The target was the ACB domain-containing protein from Cuscuta sect. Cleistogrammica.

Target sequence: MGLKEEFEEHAAKAKLLPESTPNEDQLILYGLYKQATVGKVNTDRPGIFSMKERAKWDAWKAVEGKTKDEAMNDYITKVKALHETATSS

Starting nanobody (the binder, numbered sequentially along its chain): DVQLQASGGGSVQAGGSLRLSCVASQNISRFIILGWYRQVPGSQRERVALILVNNIEYAGSVEGRFTISRDNAKNSIYLQMNNLKPEDSAVYYCRAADARDYWGQGTQVTVSS

Predicted structure:
């Protein structure tokens, strides 16, 4: 009763991360989110004309070995860590 | 759980080269972010060179002079630094990250005119 609700709560909190959040850390969140909600990649790698989408797909592919529950826990952990960094100066 | 050991820093004259190494205590193939950052006292740590899964990105100030690479068999990442300039002087830190973030202890690079 807690994991999916906590995941969804942190997905909402991830939208509150500041604009200064590094793009590379946002890729980690994207990959974990897709693994948590879809599971392993189910599409072909985007072509070279879609470089941003390729980076996102690669981040998703990189975590495909995780179960959905593992990806949810890791996502929650990463969102918490990024908010901690954002509130520290 | 994962430890990173940075090495290869030193003092060189402008125009010189150095090669930094960072050895991980675990398999580096698991990480989405592998890279090098640098910091001078009183400033924020800045991105130098990153491997983002299959993509490599460089700070504009080092592009064409620095090359990041990895050797999964040795659990290592490297930074080859050529044509060094005094403004490249900093402590260089390696990073490996997935859901958790791991940093090396830093290695000093000093470039004199």
């Amino acid at each position: 009763m807690g994991l999916k609700e906590e995941f969804e709560e942190h997905a909402a909190k991830a939208k509150l991360l500041p604009e200064s959040t590094p793009n590379e850390d946002q890729l980690i969140l994207y990959g974990l989110y897709k693994q948590a909600t879809v599971g392993k990649v189910n599409t072909d790698r985007p072509g070279i004309f879609s470089m941003k989408e390729r980076a996102k797909w690669d981040a998703w592919k990189a975590v495909e070995g995780k179960t959905k529950d593992e990806a949810m826990n890791d996502y929650i952990t990463k969102v918490k860590a990024l908010h901690e960094t954002a509130t520290s100066s | 759980d994962v430890q990173l050991q940075a090495s290869g820093g030193g003092s060189v004259q402008a125009g010189g080269s150095l090669r930094l190494s960072c050895v991980a205590s675990q398999n580096i193939s698991r990480f989405i972010i592998l890279g090098w950052y640098r910091q001078v006292p009183g400033s924020q740590r800045e991105r130098v060179a990153l491997i983002l899964v299959n993509n490599i990105e460089y700070a504009g100030s080092v592009e064409g002079r620095f090359t990041i690479s990895r050797d999964n068999a040795k659990n290592s990442i490297y930074l080859q630094m050529n044509n060094l300039k005094p403004e490249d002087s900093a402590v260089y830190y390696c990073r490996a990250a997935d859901a958790r973030d791991y940093w090396g202890q830093g290695t000093q690079v000093t470039v004199s005119s």

All structures and binding effects reported here came from a structure prediction model, and none was measured in the laboratory.

## Candidate 1: R95N

R95N, in CDR3, underperformed the starting design by a wide margin in silico. The binder's R95 had formed a salt bridge with target D25, although it also lay near the like charge of target K78. With asparagine there, the model could not place the binder reliably. A short, neutral amide offers neither the reach nor the charge of arginine, so loss of the salt bridge was a plausible cause. The starting design remained the baseline.

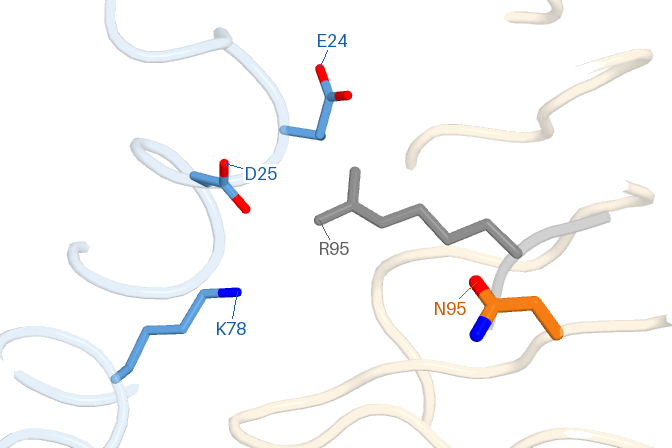
R95N near target E24, D25 and K78, with the old side chain in gray, the new one in orange and target residues in blue. The close-ups each come from a single predicted structure, whose polar contacts are dashed; the discussion ignores those that don't recur across predictions.

## Candidate 2: R95D + A99W

The CDR3 pair R95D + A99W was predicted to diminish binding severely and was discarded. In the baseline, the binder's R95 paired with target D25 and its A99 rested against target D74, whereas the candidate had no dependable binding geometry. Aspartate could have turned the attraction to D25 into repulsion, and tryptophan could have crowded a site that accommodated alanine. Since replacing R95 alone had already been very damaging, the result said little about A99W.

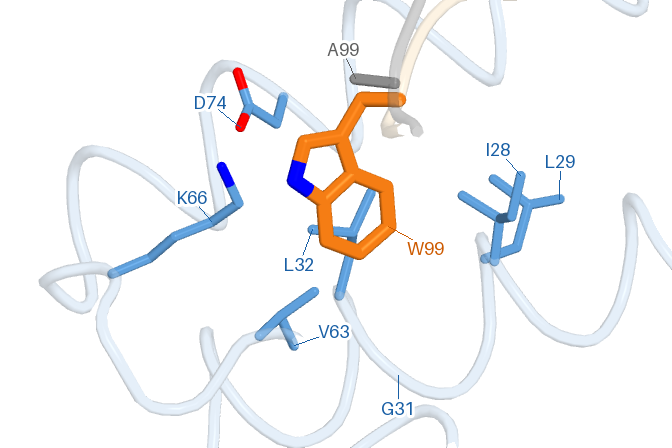
A99W, with the variant laid onto the earlier design's pose, near target I28, V63, K66 and D74.

## Candidate 3: I32S

With I32S in CDR1, the nanobody underperformed the baseline in silico, and the mutation was not kept. The binder's I32 had packed against target I28, and serine still touched that residue. The contacts alone therefore did not explain the decline, but a small polar side chain probably covered this hydrophobic surface less effectively than isoleucine.

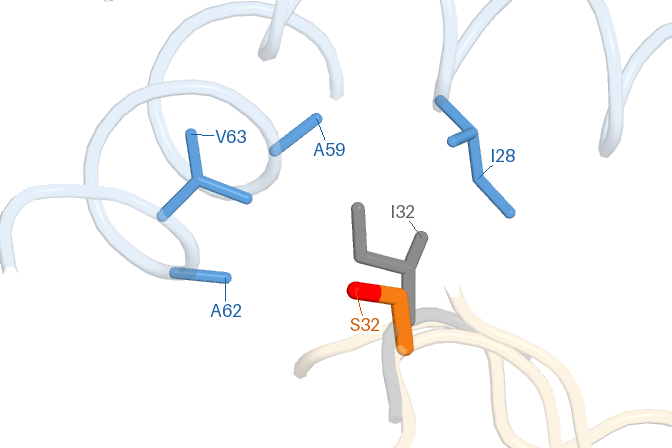
I32S alongside target I28, A59, A62 and V63.

## Candidate 4: I33V

I33V, also in CDR1, was predicted to boost binding and became the new baseline. The binder's I33 had lain against target E24, D25 and I28. Valine kept the contacts with E24 and I28 and gave up the one with D25, while the neighboring binder residue I32 gained packing against target A59. Valine is one carbon smaller than isoleucine but is likewise branched and nonpolar, which may have let the loop settle more closely onto the target's helices.

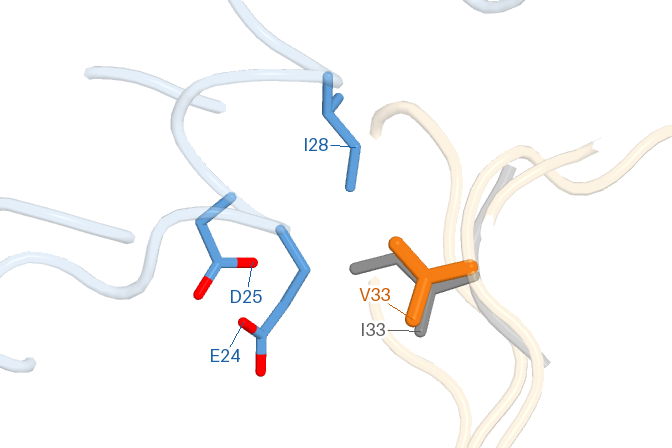
I33V alongside target E24, D25 and I28.

## Candidate 5: I56A

The CDR2 mutation I56A left predicted binding essentially unchanged. Neither isoleucine nor alanine at binder position 56 made a persistent contact with the target, consistent with a side chain outside the interface. The I33V design remained the baseline.

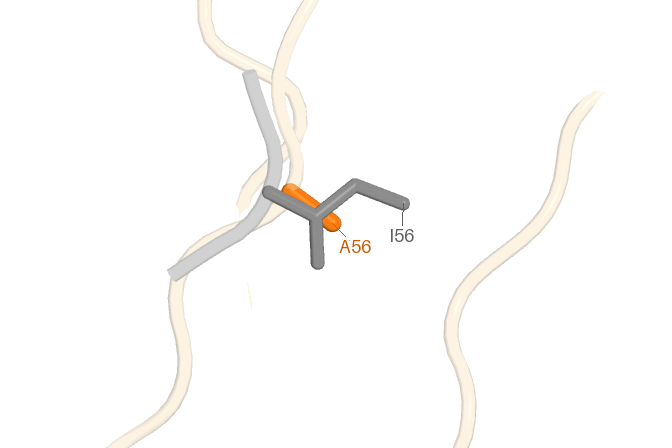
I56A, with no target residue close enough to be drawn.

## Candidate 6: I32V + V33H

Combining I32V + V33H in CDR1 gave a design that greatly underperformed in silico and was set aside. In the baseline, the binder's I32 covered a hydrophobic patch formed by target I28, A59 and V63, and its V33 packed against target E24 and I28. The double mutant could not be docked with confidence. Valine may have fallen short of the patch, or the larger, more polar histidine may have fitted poorly beside I28; the two effects could not be separated.

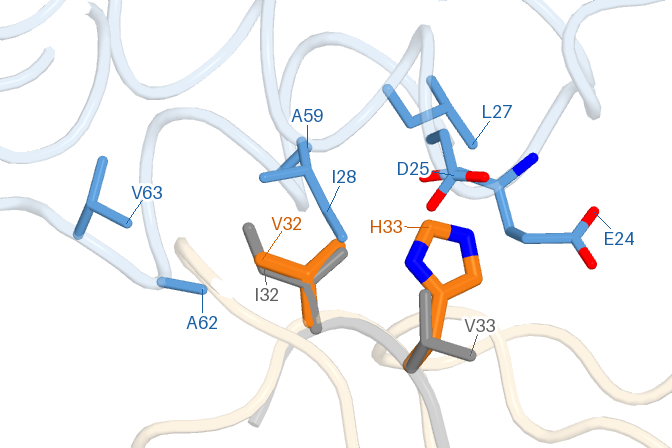
I32V + V33H near target E24, D25, I28, A59 and V63.

## Candidate 7: V33N

V33N was predicted to diminish binding sharply and was not adopted. Like valine, asparagine at binder position 33 packed against target E24 and I28, and it added a hydrogen bond to the backbone of E24. However, the binder's I32 lost its contact with target A59. Burying an amide means stripping away the water around it, and the new hydrogen bond apparently did not compensate for that cost or for the poorer packing next door.

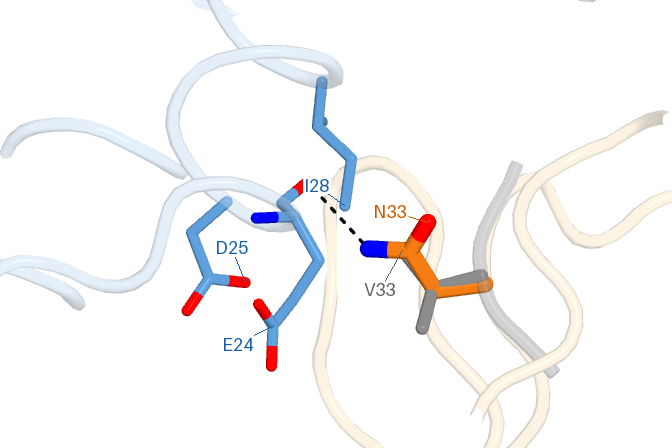
V33N alongside target E24, D25 and I28.

## Candidate 8: L50N + D101G

L50N + D101G, spanning CDR2 and CDR3, heavily underperformed the baseline in silico. At binder position 50, packing against target E24 gave way to a hydrogen bond with the same residue, and the binder's E57 gained a hydrogen bond to target N23. Glycine at binder position 101 made no lasting target contact. This removed the aspartate's unfavorable proximity to target D25, but also its salt bridge with target K78. The lost leucine packing, the lost salt bridge or a more flexible CDR3 could each have outweighed the new hydrogen bonds. Neither mutation was carried forward.

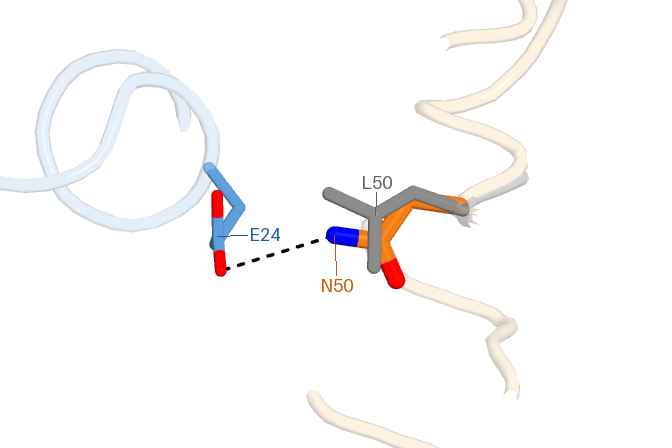
L50N alongside target E24.

## Candidate 9: V33F

For V33F, the model predicted greatly diminished binding, and valine was retained. The binder's V33 had fitted against target E24 and I28, but phenylalanine left the complex without a well-defined arrangement. The aromatic ring was probably too large for the space. Taken with the isoleucine and asparagine results, this suggested that the position needed to be compact as well as nonpolar.

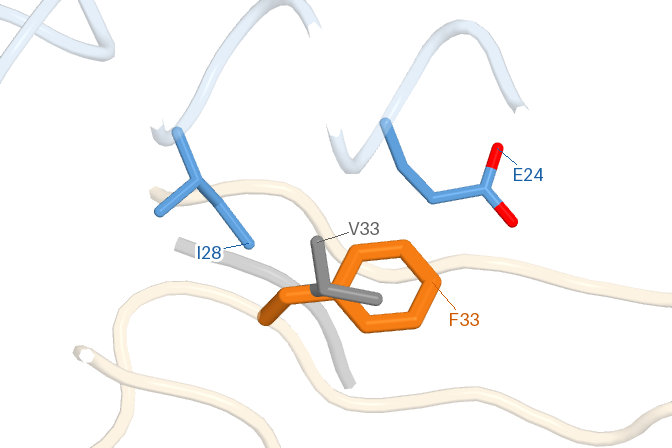
V33F alongside target E24 and I28.

## Candidate 10: V53F

V53F, in CDR2, markedly underperformed in silico and was dropped. The binder's V53 had packed against target D58, whereas phenylalanine reached target L27, D58, A59 and A62. The binder shifted as a result, and its I32 separated from target A59, its V33 from target E24 and its L52 from target L27. The ring thus appeared to gain its own contacts by displacing well-fitted neighbors.

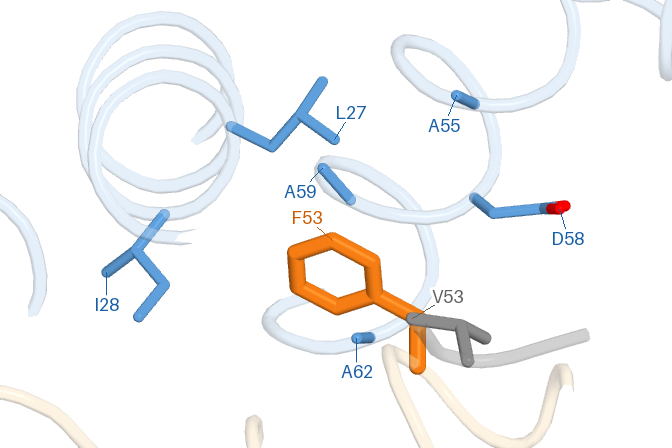
V53F among target L27, A55, D58, A59 and A62.

## Candidate 11: V33G + L50M

V33G + L50M was predicted to diminish binding, and the baseline was unchanged. Glycine at binder position 33 only grazed target E24 and lost valine's contact with target I28, while methionine at position 50 preserved leucine's packing against E24. Elsewhere, the binder's I32 reached target A62, its E57 formed a hydrogen bond to target N23, and its R95 added a salt bridge with target E24. These gains may have been too small to offset the gap left by valine, although a cost from methionine could not be excluded.

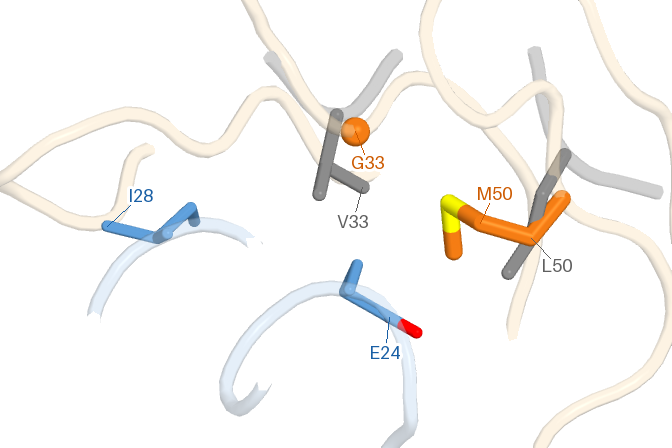
V33G + L50M alongside target E24 and I28.

## Candidate 12: L50N + D98W

The combination L50N + D98W underperformed drastically in silico and was not pursued. The binder's L50 had packed against target E24, and its D98, in CDR3, had only brushed target I28 and K78. No trustworthy binding mode emerged for the candidate. Both designs containing L50N had fared very poorly, which cast suspicion on the asparagine, but it was never tested alone and the bulk of tryptophan may also have interfered.

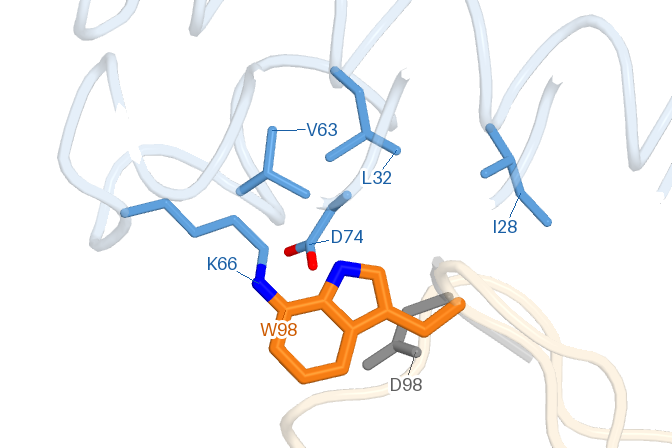
D98W near target I28, L32, V63, K66 and D74.

## Candidate 13: E57D + R100H

E57D + R100H, in CDR2 and CDR3 respectively, outperformed the baseline in silico, and both mutations were carried forward. Binder position 57 had no stable target contact with either acidic side chain. At binder position 100, arginine had also lacked one, and histidine made only a glancing contact with target T77. These contacts did not account for the improvement, which could not be assigned to either mutation individually.

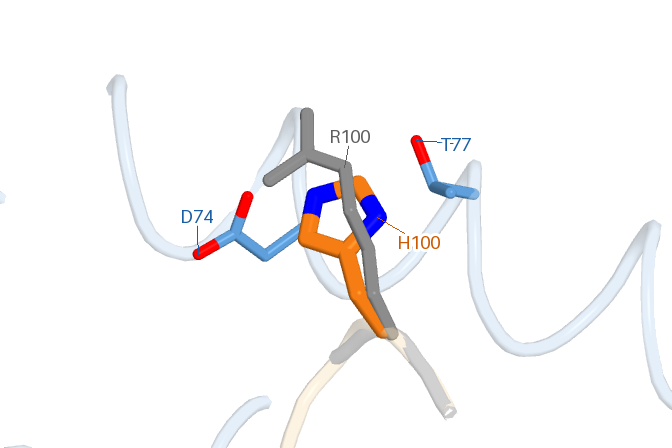
R100H near target D74 and T77.

## Candidate 14: N55T

Predicted binding was about the same with N55T in CDR2, so the baseline kept its asparagine. The binder's N55 had made marginal contacts with target M51, A55 and D58, and threonine retained only a light touch on A55. The position seemed to lie at the rim of the interface, where one small polar side chain could stand in for another.

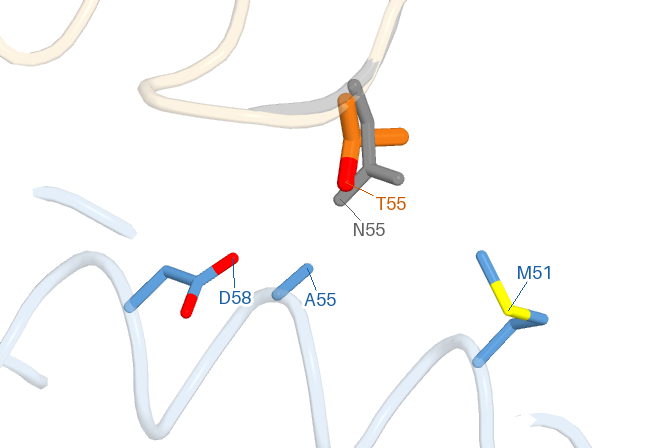
N55T near target M51, A55 and D58.

## Candidate 15: I56A

I56A, now made on the baseline containing E57D + R100H, again had no appreciable effect in silico and was not retained. Binder position 56 stayed out of regular contact with the target before and after the mutation. Shortening the adjacent binder residue 57 had evidently not given it a role at the interface.

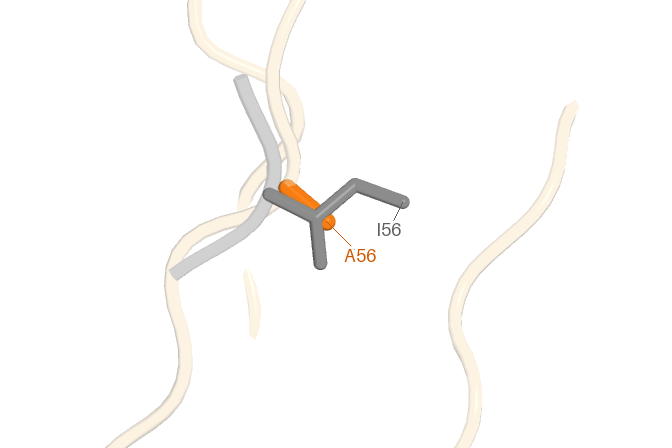
I56A, for which no target residue lies near enough to be shown.

## Candidate 16: R95S

R95S was predicted to diminish binding profoundly, and arginine stayed in the baseline. The binder's R95 had still formed its salt bridge with target D25, close to target K78, and with serine the binder's placement became uncertain. Asparagine, aspartate and serine would all have relieved the repulsion from K78, yet every design carrying one of them lost its defined binding mode. This suggested that the long, positively charged side chain contributed far more than the nearby like charge cost.

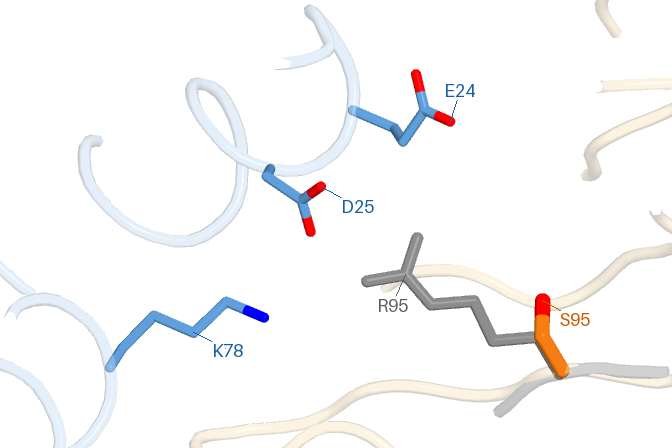
R95S, with the variant laid onto the earlier design's pose, near target E24, D25 and K78.

## Candidate 17: D98L

The nanobody carrying D98L outperformed the baseline in silico and replaced it. The binder's D98 had made only faint contact with target I28 and K78. Leucine instead packed against target V63, and the adjacent binder residue A99 gained packing against target T77. Exchanging a poorly engaged charge for an aliphatic side chain probably extended coverage of the hydrophobic patch already contacted by the binder's I32. The earlier tryptophan at this position had been paired with L50N, so the tolerance for still larger residues remained unknown.

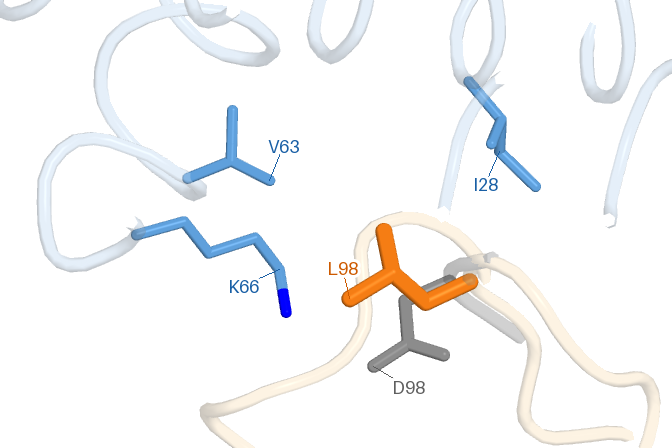
D98L near target I28, V63 and K66.

## Candidate 18: L52F

L52F, in CDR2, was predicted to diminish binding substantially and was not kept. The binder's L52 had packed against target L27, and phenylalanine extended this to target E24 and A59. The binder also gained contacts through I32 (packing against target A62), N55 (a hydrogen bond to target D58) and R95 (a salt bridge with target E24). At the same time, its I32 left target A59, and its N54 lost both its hydrogen bond and its packing with target D58. As with V53F, an aromatic ring in CDR2 seemed to disturb a fit that the new contacts could not replace.

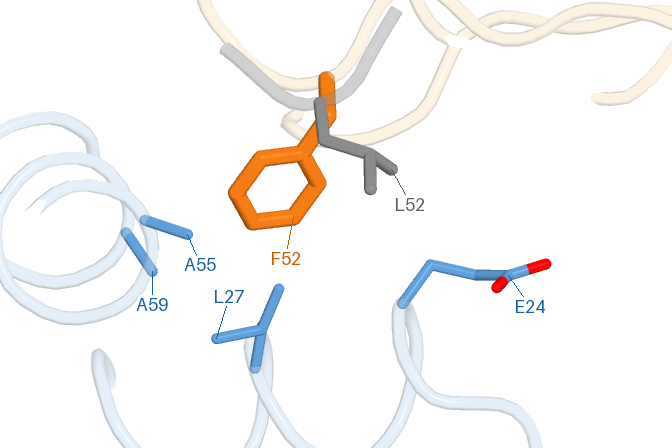
L52F among target E24, L27, A55 and A59.

## Final design and target preferences

The best design was candidate 17, which carried I33V + E57D + D98L + R100H. It far outperformed the starting nanobody in silico, and its interface was predicted with confidence.

Final sequence: DVQLQASGGGSVQAGGSLRLSCVASQNISRFIVLGWYRQVPGSQRERVALILVNNIDYAGSVEGRFTISRDNAKNSIYLQMNNLKPEDSAVYYCRAALAHDYWGQGTQVTVSS

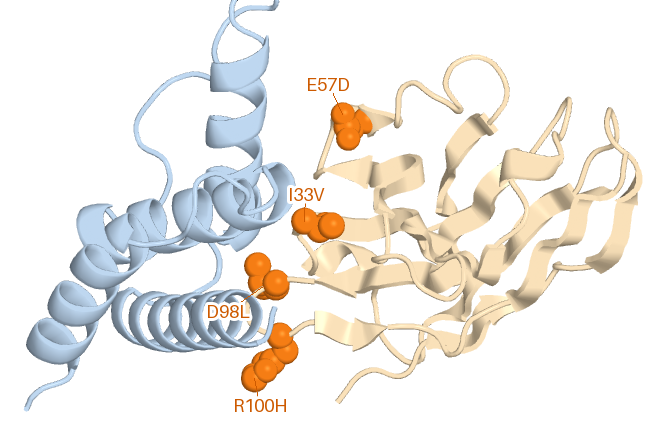
The whole final complex, with the target in pale blue, the binder in pale orange and side chains that differ from the start as orange spheres.

The predictions favored closely fitted aliphatic side chains over the target's helical surface at L27, I28, A59, A62 and V63. On the binder, this meant isoleucine at 32 against target I28, A59 and V63, a compact valine at 33 against target E24 and I28, and leucine at 98 against target V63. In CDR2, binder L52 met target L27 and binder V53 met target D58 and A62, and both were preferred to phenylalanine. Binder L50 packed against target E24 and binder A99 against target D74 and T77, although these two positions were changed only alongside others.

Around this core, the favored design paired polar side chains with the target's charges. The clearest requirement was binder R95, opposite target D25. Binder D101 formed a salt bridge with target K78, and binder Y37 and N54 formed hydrogen bonds with target E24 and D58, respectively, but none of these three was tested in isolation. Binder positions 55 and 56 tolerated the substitutions tried.

The predictions disfavored replacing binder R95 with a short side chain, placing small polar residues at binder positions 32 or 33, and introducing phenylalanine at 33, 52 or 53. Extra hydrogen bonds or broader contacts did not improve predicted binding when they came at the expense of existing packing, notably that of binder I32 against target A59.